Recognition of a bacterial UPF0033 domain by a nanobody

The target was a small bacterial protein containing a UPF0033 domain. Its binding site combined a strand running from leucine through alternating apolar and charged residues with a neighbouring helix and nearby phenylalanines.

Target sequence: MVNLIVDAKGLACPLPIVKAKKGIDSLEAGQIMEVLTTDKGSMKDFQAWVHQTKHELIEAKEDQGVFTFTVKKRS

Starting nanobody: QVQLVESGGALVQPGGSLRLSCAASGFTVRSYLMRWYRQAPGKEREWVAGMFGSDAYTSYEDSVKGRFTISRDDARNTVYLQMNSLKPEDTAVYYCNVLKRGEYWGQGTQVTVSS

Folding the sequences together gives this model.
């Protein structure tokens, strides 16, 4: 299911997006990346980033201060 | 099984107010990105507002800022959209949405703003 996990916990803007971009560039279309963050700006940043790049955000959740964004690379 | 049920849509006059509800089951609204969308006749469905996380971070589409407020009741597992200063261009079917291993949508509730 998940082809890559990117751990960006403890990192502040823009580093979570930088790591996510690097991670998804290593994937093939249809593959799935999970990104873990703790920066509260991540929700806004990841929604904007996925919209701009046309990748698919398939889950966005938060548990005890850890945000998880699951992104499917556009085919 | 994720289920979203919207309610509260009605016919209102310009300048009026309306509160929409989205009752959720199968997941906890507090833990997921919850969104309101709307679709006017002949148009694409457009994002209106979102709420995310235990801190209840909120965001709004520019045309509704200051007029619409998204909120939730964690005990009832329900998300709300308070709509004030309604305009005819707000006329649409309003949908509740969650991203939980895919998108889930409610059936929608019709809001009509007309004199």
């Amino acid at each position: 299911m998940v082809n890559l996990i990117v751990d960006a916990k403890g990192l502040a803007c823009p580093l979570p997006i930088v790591k996510a971009k690097k991670g998804i560039d290593s994937l093939e279309a249809g593959q799935i990346m999970e990104v873990l963050t703790t920066d509260k700006g991540s929700m806004k940043d990841f929604q904007a980033w996925v919209h701009q790049t046309k990748h698919e955000l398939i889950e966005a959740k938060e548990d005890q201060g850890v945000f998880t964004f699951t992104v499917k690379k556009r085919s | 099984q994720v289920q979203l049920v919207e309610s509260g849509g009605a016919l209102v006059q310009p300048g009026g107010s309306l509160r929409l509800s989205c009752a959720a089951s199968g997941f906890t609204v507090r833990s997921y990105l919850m969104r309101w969308y709307r679709q006017a006749p002949g148009k694409e469905r457009e994002w209106v507002a979102g709420m995310f996380g235990s801190d209840a971070y909120t965001s709004y589409e520019d045309s509704v800022k200051g007029r619409f407020t998204i909120s939730r009741d964690d005990a009832r597992n329900t998300v709300y959209l308070q709509m004030n200063s309604l305009k005819p261009e707000d006329t649409a079917v309003y949908y509740c949405n969650v991203l939980k291993r895919g998108e889930y949508w409610g059936q929608g509730t019709q809001v009509t703003v007309s004199s």

Residues are numbered sequentially along each chain, without an antibody numbering scheme. All structures and effects on binding were estimates from structure prediction, plausible but never measured.

In the starting model, the nanobody's CDR1 and CDR3 loops formed backbone hydrogen bonds with Ile58, Ala60 and Glu62 of the target strand. CDR2 lay against target Met43 on the helix and Phe67 and Phe69 in the sheet. Each mutant was compared with its parent, the best design up to that point. Substituted residues always belong to the nanobody, and the partners named for them belong to the target.

The first mutant was Leu33Glu + Lys100Val + Gly102Trp. Leu33, in CDR1, had rested on target Met43, Gln47 and Ala60 and paired with the Ala60 backbone. In CDR3, Lys100 had grazed Ile58 and Glu59, and Gly102 had paired with the Ile58 backbone. Predicted binding was greatly reduced, and no reliable complex emerged. Burying a carboxylate against methionine and alanine may have been costly, although the other substitutions could have contributed.

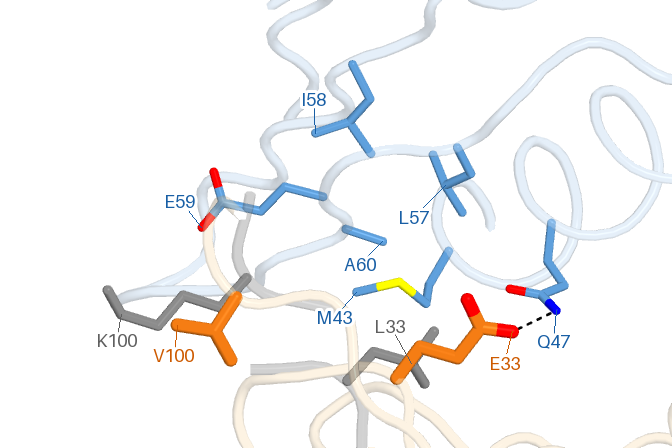
Leu33Glu and Lys100Val near target Met43, Gln47 and Leu57 to Ala60, with old side chains gray, new ones orange and target residues blue. Each close-up shows one of several predicted models, with close polar atoms joined by dashes; a bond that most other predictions lack is treated as absent in the text.

Ser54Thr altered a CDR2 residue whose backbone and hydroxyl both hydrogen-bonded to target Glu62. Predicted binding was essentially unchanged, and the parent was retained. Threonine preserved the bonds and added some packing against Glu62, apparently too little to matter.

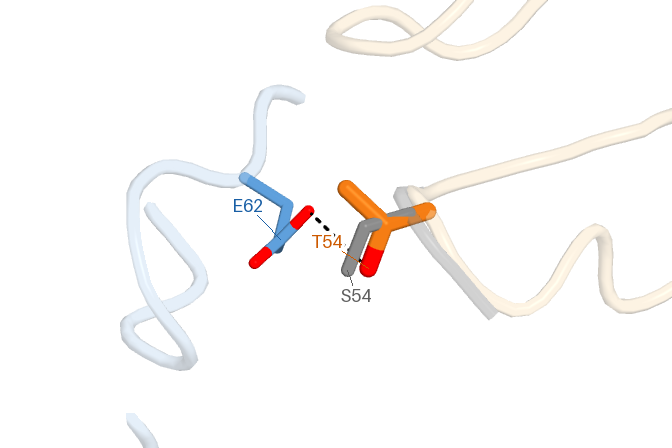
Ser54Thr beside target Glu62.

Tyr32Phe + Ser54Gly + Asp55Asn + Leu99Ile involved all three loops. Tyr32 had lain on target Glu59 and Lys61, Ser54 had bonded to Glu62, Asp55 had formed a salt bridge with Lys40, and Leu99 had covered Leu57 and Glu59. This mutant was a far poorer predicted binder, with no dependable binding mode. Removing a hydroxyl and a charge from CDR2 while reshaping the side chains along the strand may have been too much at once.

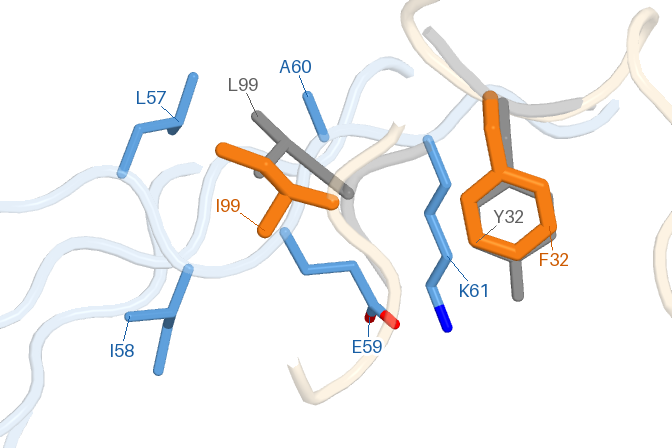
Leu99Ile and Tyr32Phe along target Leu57 to Lys61.

In Ser31Thr + Phe52Asp + Lys100Arg + Glu103Ser, the most extensively engaged residue was Phe52 of CDR2, which had touched target Met43, Ala60, Lys61, Glu62, Phe67 and Phe69. Ser31 had paired with the Glu62 backbone, Lys100 was peripheral, and Glu103 had no lasting partner. Predicted affinity decreased sharply, and the complex could not be placed with confidence. Aspartate was the likeliest cause, since it would bring negative charge to an apolar patch bordered by Glu62.

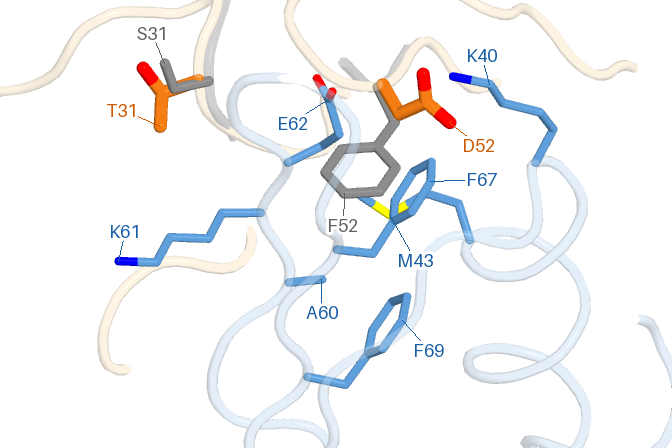
Phe52Asp and Ser31Thr with target Met43, Ala60 to Glu62, Phe67 and Phe69.

Ser31Ala + Phe52Tyr + Tyr57Trp + Arg101Val changed Ser31 and Phe52 again, along with Tyr57, which had brushed target Lys44, and Arg101, whose backbone had bonded to Ile58 and Glu59. The mutant underperformed badly in silico and gave no trustworthy structure. A tyrosine hydroxyl may have lacked room or a partner in the apolar patch, but its effect was not isolated.

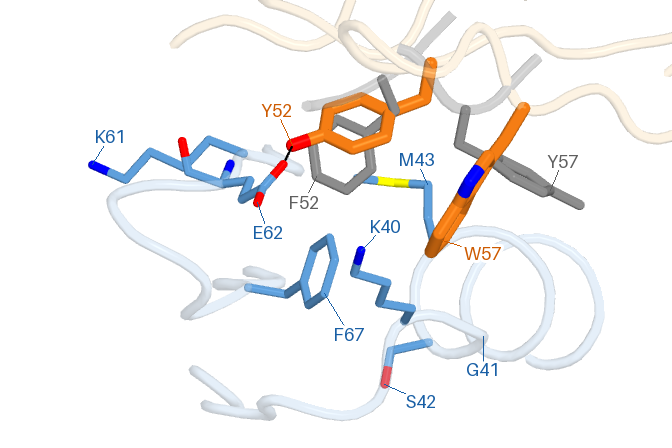
Phe52Tyr and Tyr57Trp near target Lys40 to Met43, Lys61, Glu62 and Phe67.

Tyr32Ser + Phe52Tyr + Arg101Lys + Gly102Arg replaced the rings lying over target Glu59 and Lys61 and over the Met43 patch, together with the CDR3 residues paired with Ile58. It was predicted to bind much worse, and its orientation was uncertain. The result added to the suspicion of tyrosine at position 52, though serine at 32 would also have left part of the strand uncovered.

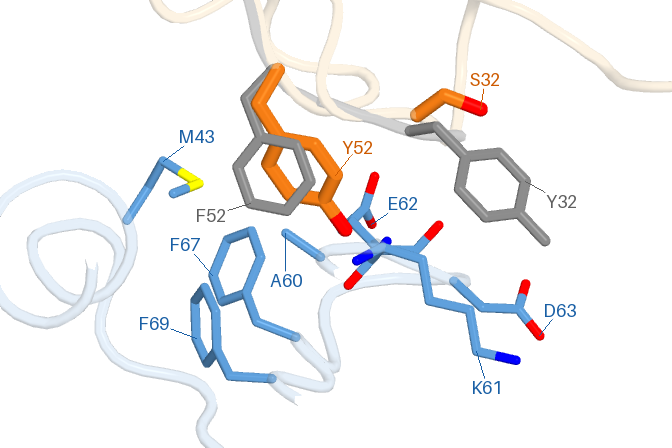
Phe52Tyr and Tyr32Ser, overlaid on the earlier design's pose, with target Met43, Ala60 to Asp63, Phe67 and Phe69.

Ser31Asp + Leu33Trp + Gly53Tyr + Leu99Arg affected Ser31 and Leu33, both paired with the target strand, Gly53, which had skimmed Glu62, and Leu99, which had lain on Leu57 and Glu59. Predicted binding fell steeply, with no convincing complex. The larger side chains probably crowded the strand, and aspartate may have been repelled by target Glu62 and Asp63.

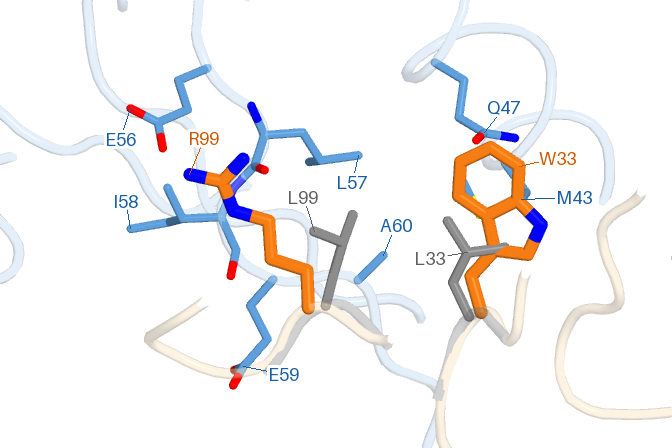
Leu99Arg and Leu33Trp, superimposed on the earlier design's pose, near target Met43, Gln47 and Glu56 to Ala60.

Phe52Ile exchanged only the ring that had spanned target Met43, Ala60 to Glu62, Phe67 and Phe69. Predicted binding was improved, and this mutant became the parent. Isoleucine touched Met43, Ala60, Lys61 and Phe67, a smaller footprint than before. Fit therefore seemed to matter more than area, and a compact aliphatic group may have let the loops settle closer to the strand. Consistent with this, the new parent showed a backbone hydrogen bond between nanobody Leu99 and target Ala60.

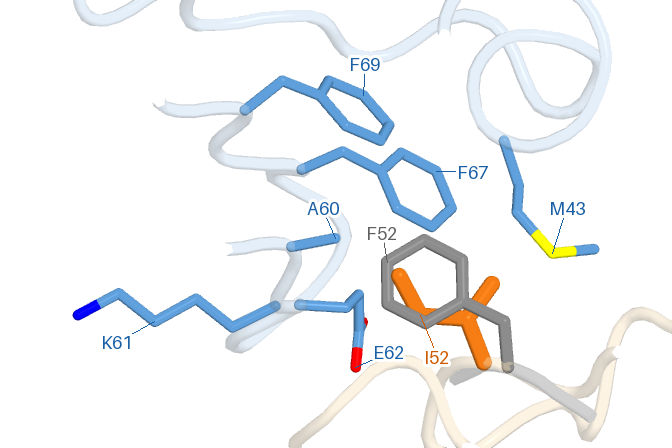
Phe52Ile against target Met43, Ala60 to Glu62, Phe67 and Phe69.

Ile52Met + Ser54Asn + Tyr57Gln was confined to CDR2. Ile52 occupied the apolar patch, Ser54 now bonded to target Glu62 through its backbone, and Tyr57 lightly touched Lys40 and Met43. Predicted affinity stayed about level, and the parent was kept. Methionine reached Glu62 and Phe69 as well, asparagine preserved the backbone bond, and glutamine packed on Lys40 and bonded to its backbone. A flexible aliphatic chain thus appeared acceptable at position 52, at least in this company.

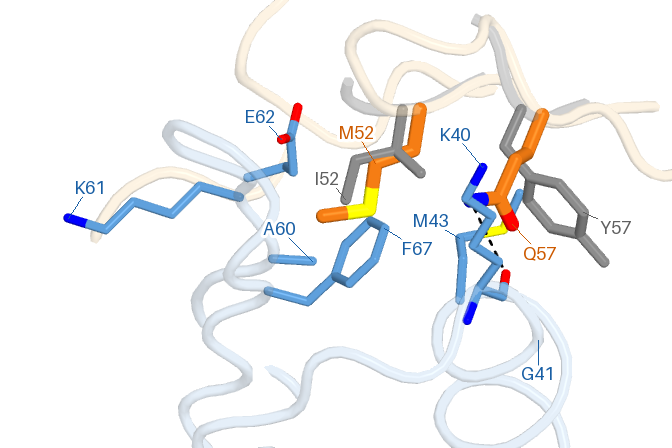
Ile52Met and Tyr57Gln with target Lys40, Met43, Ala60 to Glu62 and Phe67.

Gly102Arg added a side chain where glycine had paired with the backbone of target Ile58. The mutant was neither a better nor a poorer predicted binder and was not carried forward. The Ile58 bond survived, although that between nanobody Leu99 and target Ala60 was lost. Arginine gained no contacts and presumably pointed toward solvent.

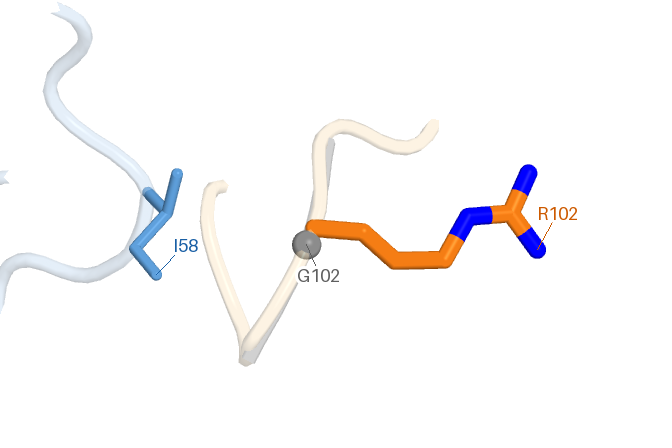
Gly102Arg beside target Ile58.

Arg35Lys + Leu99His + Arg101Lys altered Arg35, which had hydrogen-bonded to target Gln47, and the CDR3 residues Leu99 and Arg101, which had followed the strand from Leu57 to Ala60. Predicted affinity decreased greatly. Lys35 merely packed on Gln47, but His99 kept the leucine's contacts and added a bond to the Leu57 backbone, Lys101 kept its backbone bonds, and nanobody Ser59 met target Lys44. These contacts did not explain so large a loss.

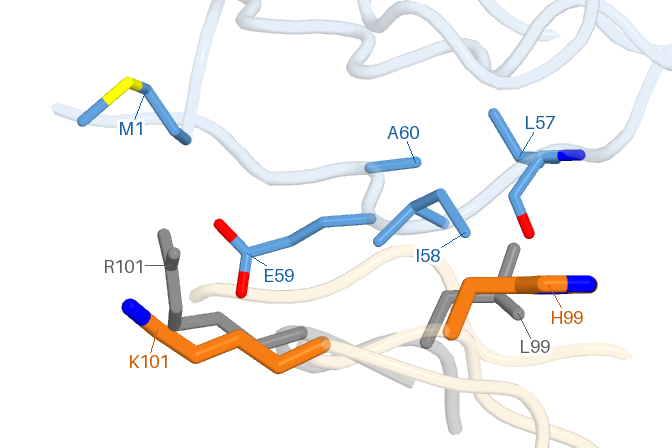
Leu99His and Arg101Lys near target Met1 and Leu57 to Ala60.

In Ser31Thr + Ser54Thr + Thr58Val + Lys100Arg, both serines had bonded to target Glu62 through their backbones, while Thr58 had only grazed Met43 and Lys100 the strand. The mutant far outperformed its parent in silico and replaced it. Thr54 now paired with the Glu62 backbone, packed on and bonded to Asp63, and bonded to the Gln64 backbone. Nanobody Asp55 also came against Glu62, gaining a backbone bond despite their like charges. Thr31 and Arg100 behaved like their predecessors, and Val58 made no steady contact. The gain probably came from CDR2 seating along the end of the strand, but Ser54Thr alone had earlier been neutral, so it may have needed Ile52 or the accompanying substitutions.

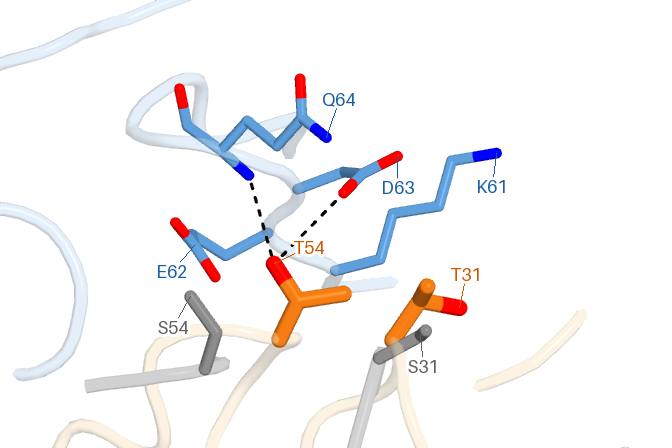
Ser54Thr and Ser31Thr along target Lys61 to Gln64.

Thr31Ser + Ile52Phe + Thr54Ser + Val58Thr restored the starting residues at positions that had paired with target Glu62, filled the apolar patch, reached Asp63 and Gln64, and made no steady contact, respectively. Predicted binding was much reduced, and the parent stood. Phe52 regained Phe69, but Ser54 touched only Glu62, and nanobody Asp55 withdrew from it. Because Arg100 remained, it was unlikely to have produced the previous gain by itself.

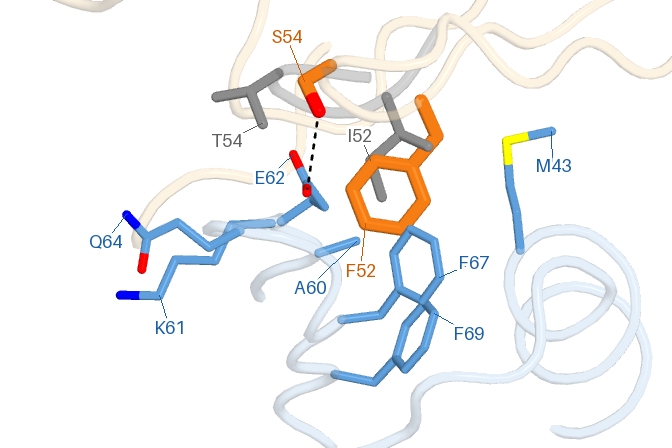
Ile52Phe and Thr54Ser with target Met43, Ala60 to Glu62, Gln64, Phe67 and Phe69.

Gly102Ile returned to the glycine paired with target Ile58. This mutant was a poorer predicted binder and was set aside. Ile102 scarcely reached Ile58, and both its backbone bond and that between nanobody Leu99 and target Ala60 disappeared. Since arginine had been tolerated here, the likely problem was branching close to the backbone rather than size.

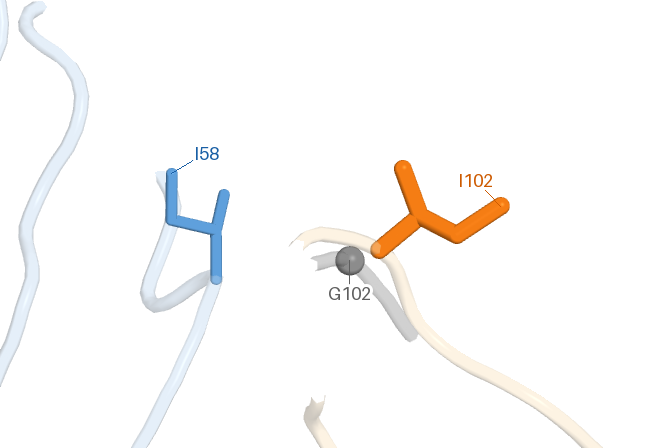
Gly102Ile next to target Ile58.

Tyr32Glu + Arg35Thr + Gly50Asp + Ile52Val changed Tyr32 over target Glu59 and Lys61, Arg35 at Gln47, Gly50 at the edge of Met43, and Ile52 in the apolar patch. It was predicted to bind far worse. Glu32 faced the like charge of Glu59, Thr35 lost Gln47, Asp50 barely reached it, and Val52 retained only Met43 and Lys61. Nanobody Leu33 and Ser59 lost their helix contacts at Gln47 and Lys44, and Thr54 its bond to Asp63. Repulsion and an underfilled patch probably outweighed a new salt bridge from nanobody Arg101 to Glu59 and packing of Thr31 on Asp63.

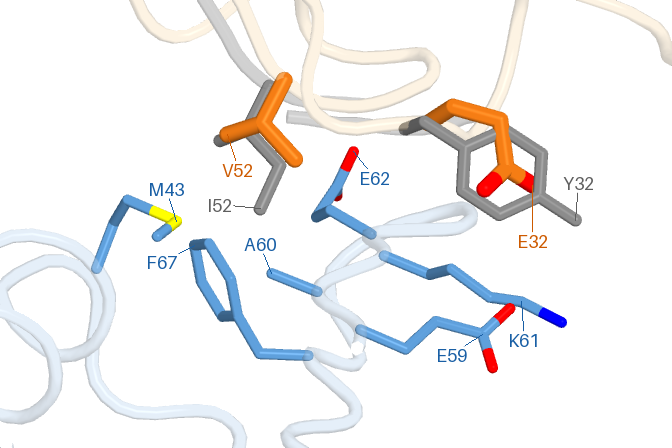
Ile52Val and Tyr32Glu with target Met43, Glu59 to Glu62 and Phe67.

Thr31Val + Arg35Ser + Asp55Gly replaced Thr31, paired with the target Glu62 backbone, Arg35, bonded to Gln47, and Asp55, which had pressed against Glu62 and bonded to it and to the Gly65 backbone. Predicted affinity increased, and the mutant became the parent. Val31 kept its backbone pairing and packed on Lys61 and Asp63. Gly55 kept the backbone bond to Glu62 without the opposing charge, and nanobody Thr54 switched its side-chain bond from Asp63 to Glu62. Ser35 hardly touched Gln47, so that hydrogen bond seemed dispensable. Added packing and relief of repulsion were both plausible causes.

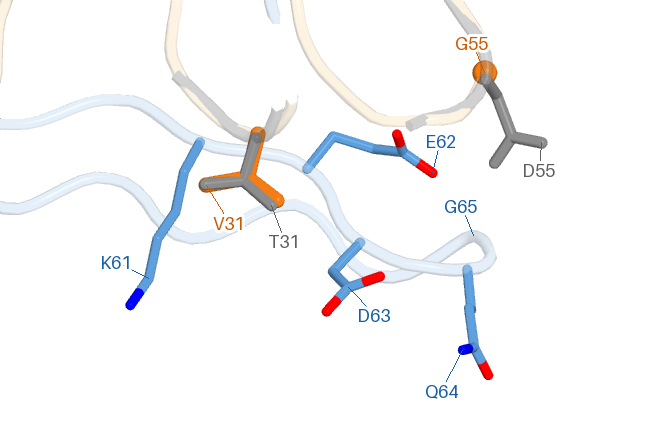
Thr31Val and Asp55Gly along target Lys61 to Gly65.

Leu33Ile + Gly55Thr + Leu99Thr + Gly102Asn altered residues whose backbones had bonded to target Ala60, Glu62 or Ile58, the leucines also covering the Met43 and Leu57 regions. The mutant underperformed severely in silico, leaving no reliable model of the complex. Branching near the backbone at several of these positions may have disturbed the pairing, though no single substitution could be blamed.

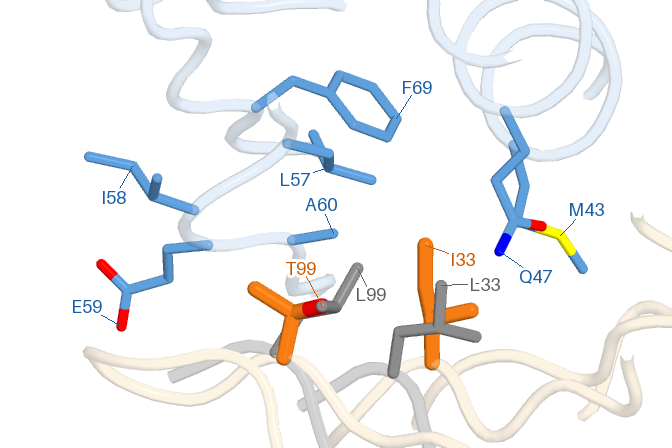
Leu33Ile and Leu99Thr near target Met43, Gln47, Leu57 to Ala60 and Phe69.

The best design therefore carried Ser31Val + Arg35Ser + Phe52Ile + Ser54Thr + Asp55Gly + Thr58Val + Lys100Arg. It was a far better predicted binder than the starting nanobody, with a confidently modelled interface.

Final nanobody: QVQLVESGGALVQPGGSLRLSCAASGFTVRVYLMSWYRQAPGKEREWVAGMIGTGAYVSYEDSVKGRFTISRDDARNTVYLQMNSLKPEDTAVYYCNVLRRGEYWGQGTQVTVSS

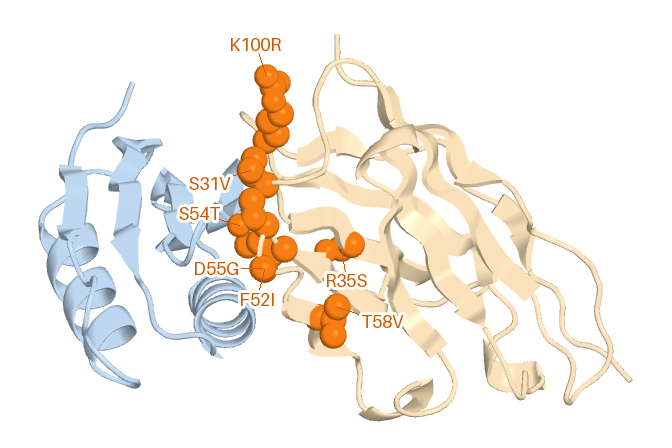
The final complex, with the target pale blue, the nanobody pale orange and side chains that differ from the start as orange spheres.

Overall, the predictions favored a binder that followed the target strand from Ile58 to Glu62 with backbone hydrogen bonds, supplied by nanobody positions 31, 33, 54, 99, 101 and 102. They favored a medium-sized aliphatic side chain at 52, best represented by isoleucine, against target Met43, Ala60 and Phe67. Around target Glu62 and Asp63, the preferred combination was valine at 31, threonine at 54 and glycine at 55. Tyr32, Leu33 and Leu99 covered the strand, and every mutant that replaced one was predicted to bind much worse, although none changed them singly. The models argued against acidic side chains facing target Glu59, Glu62 or the apolar patch, against aromatic rings at 52, and against β-branching at 102, where glycine sufficed.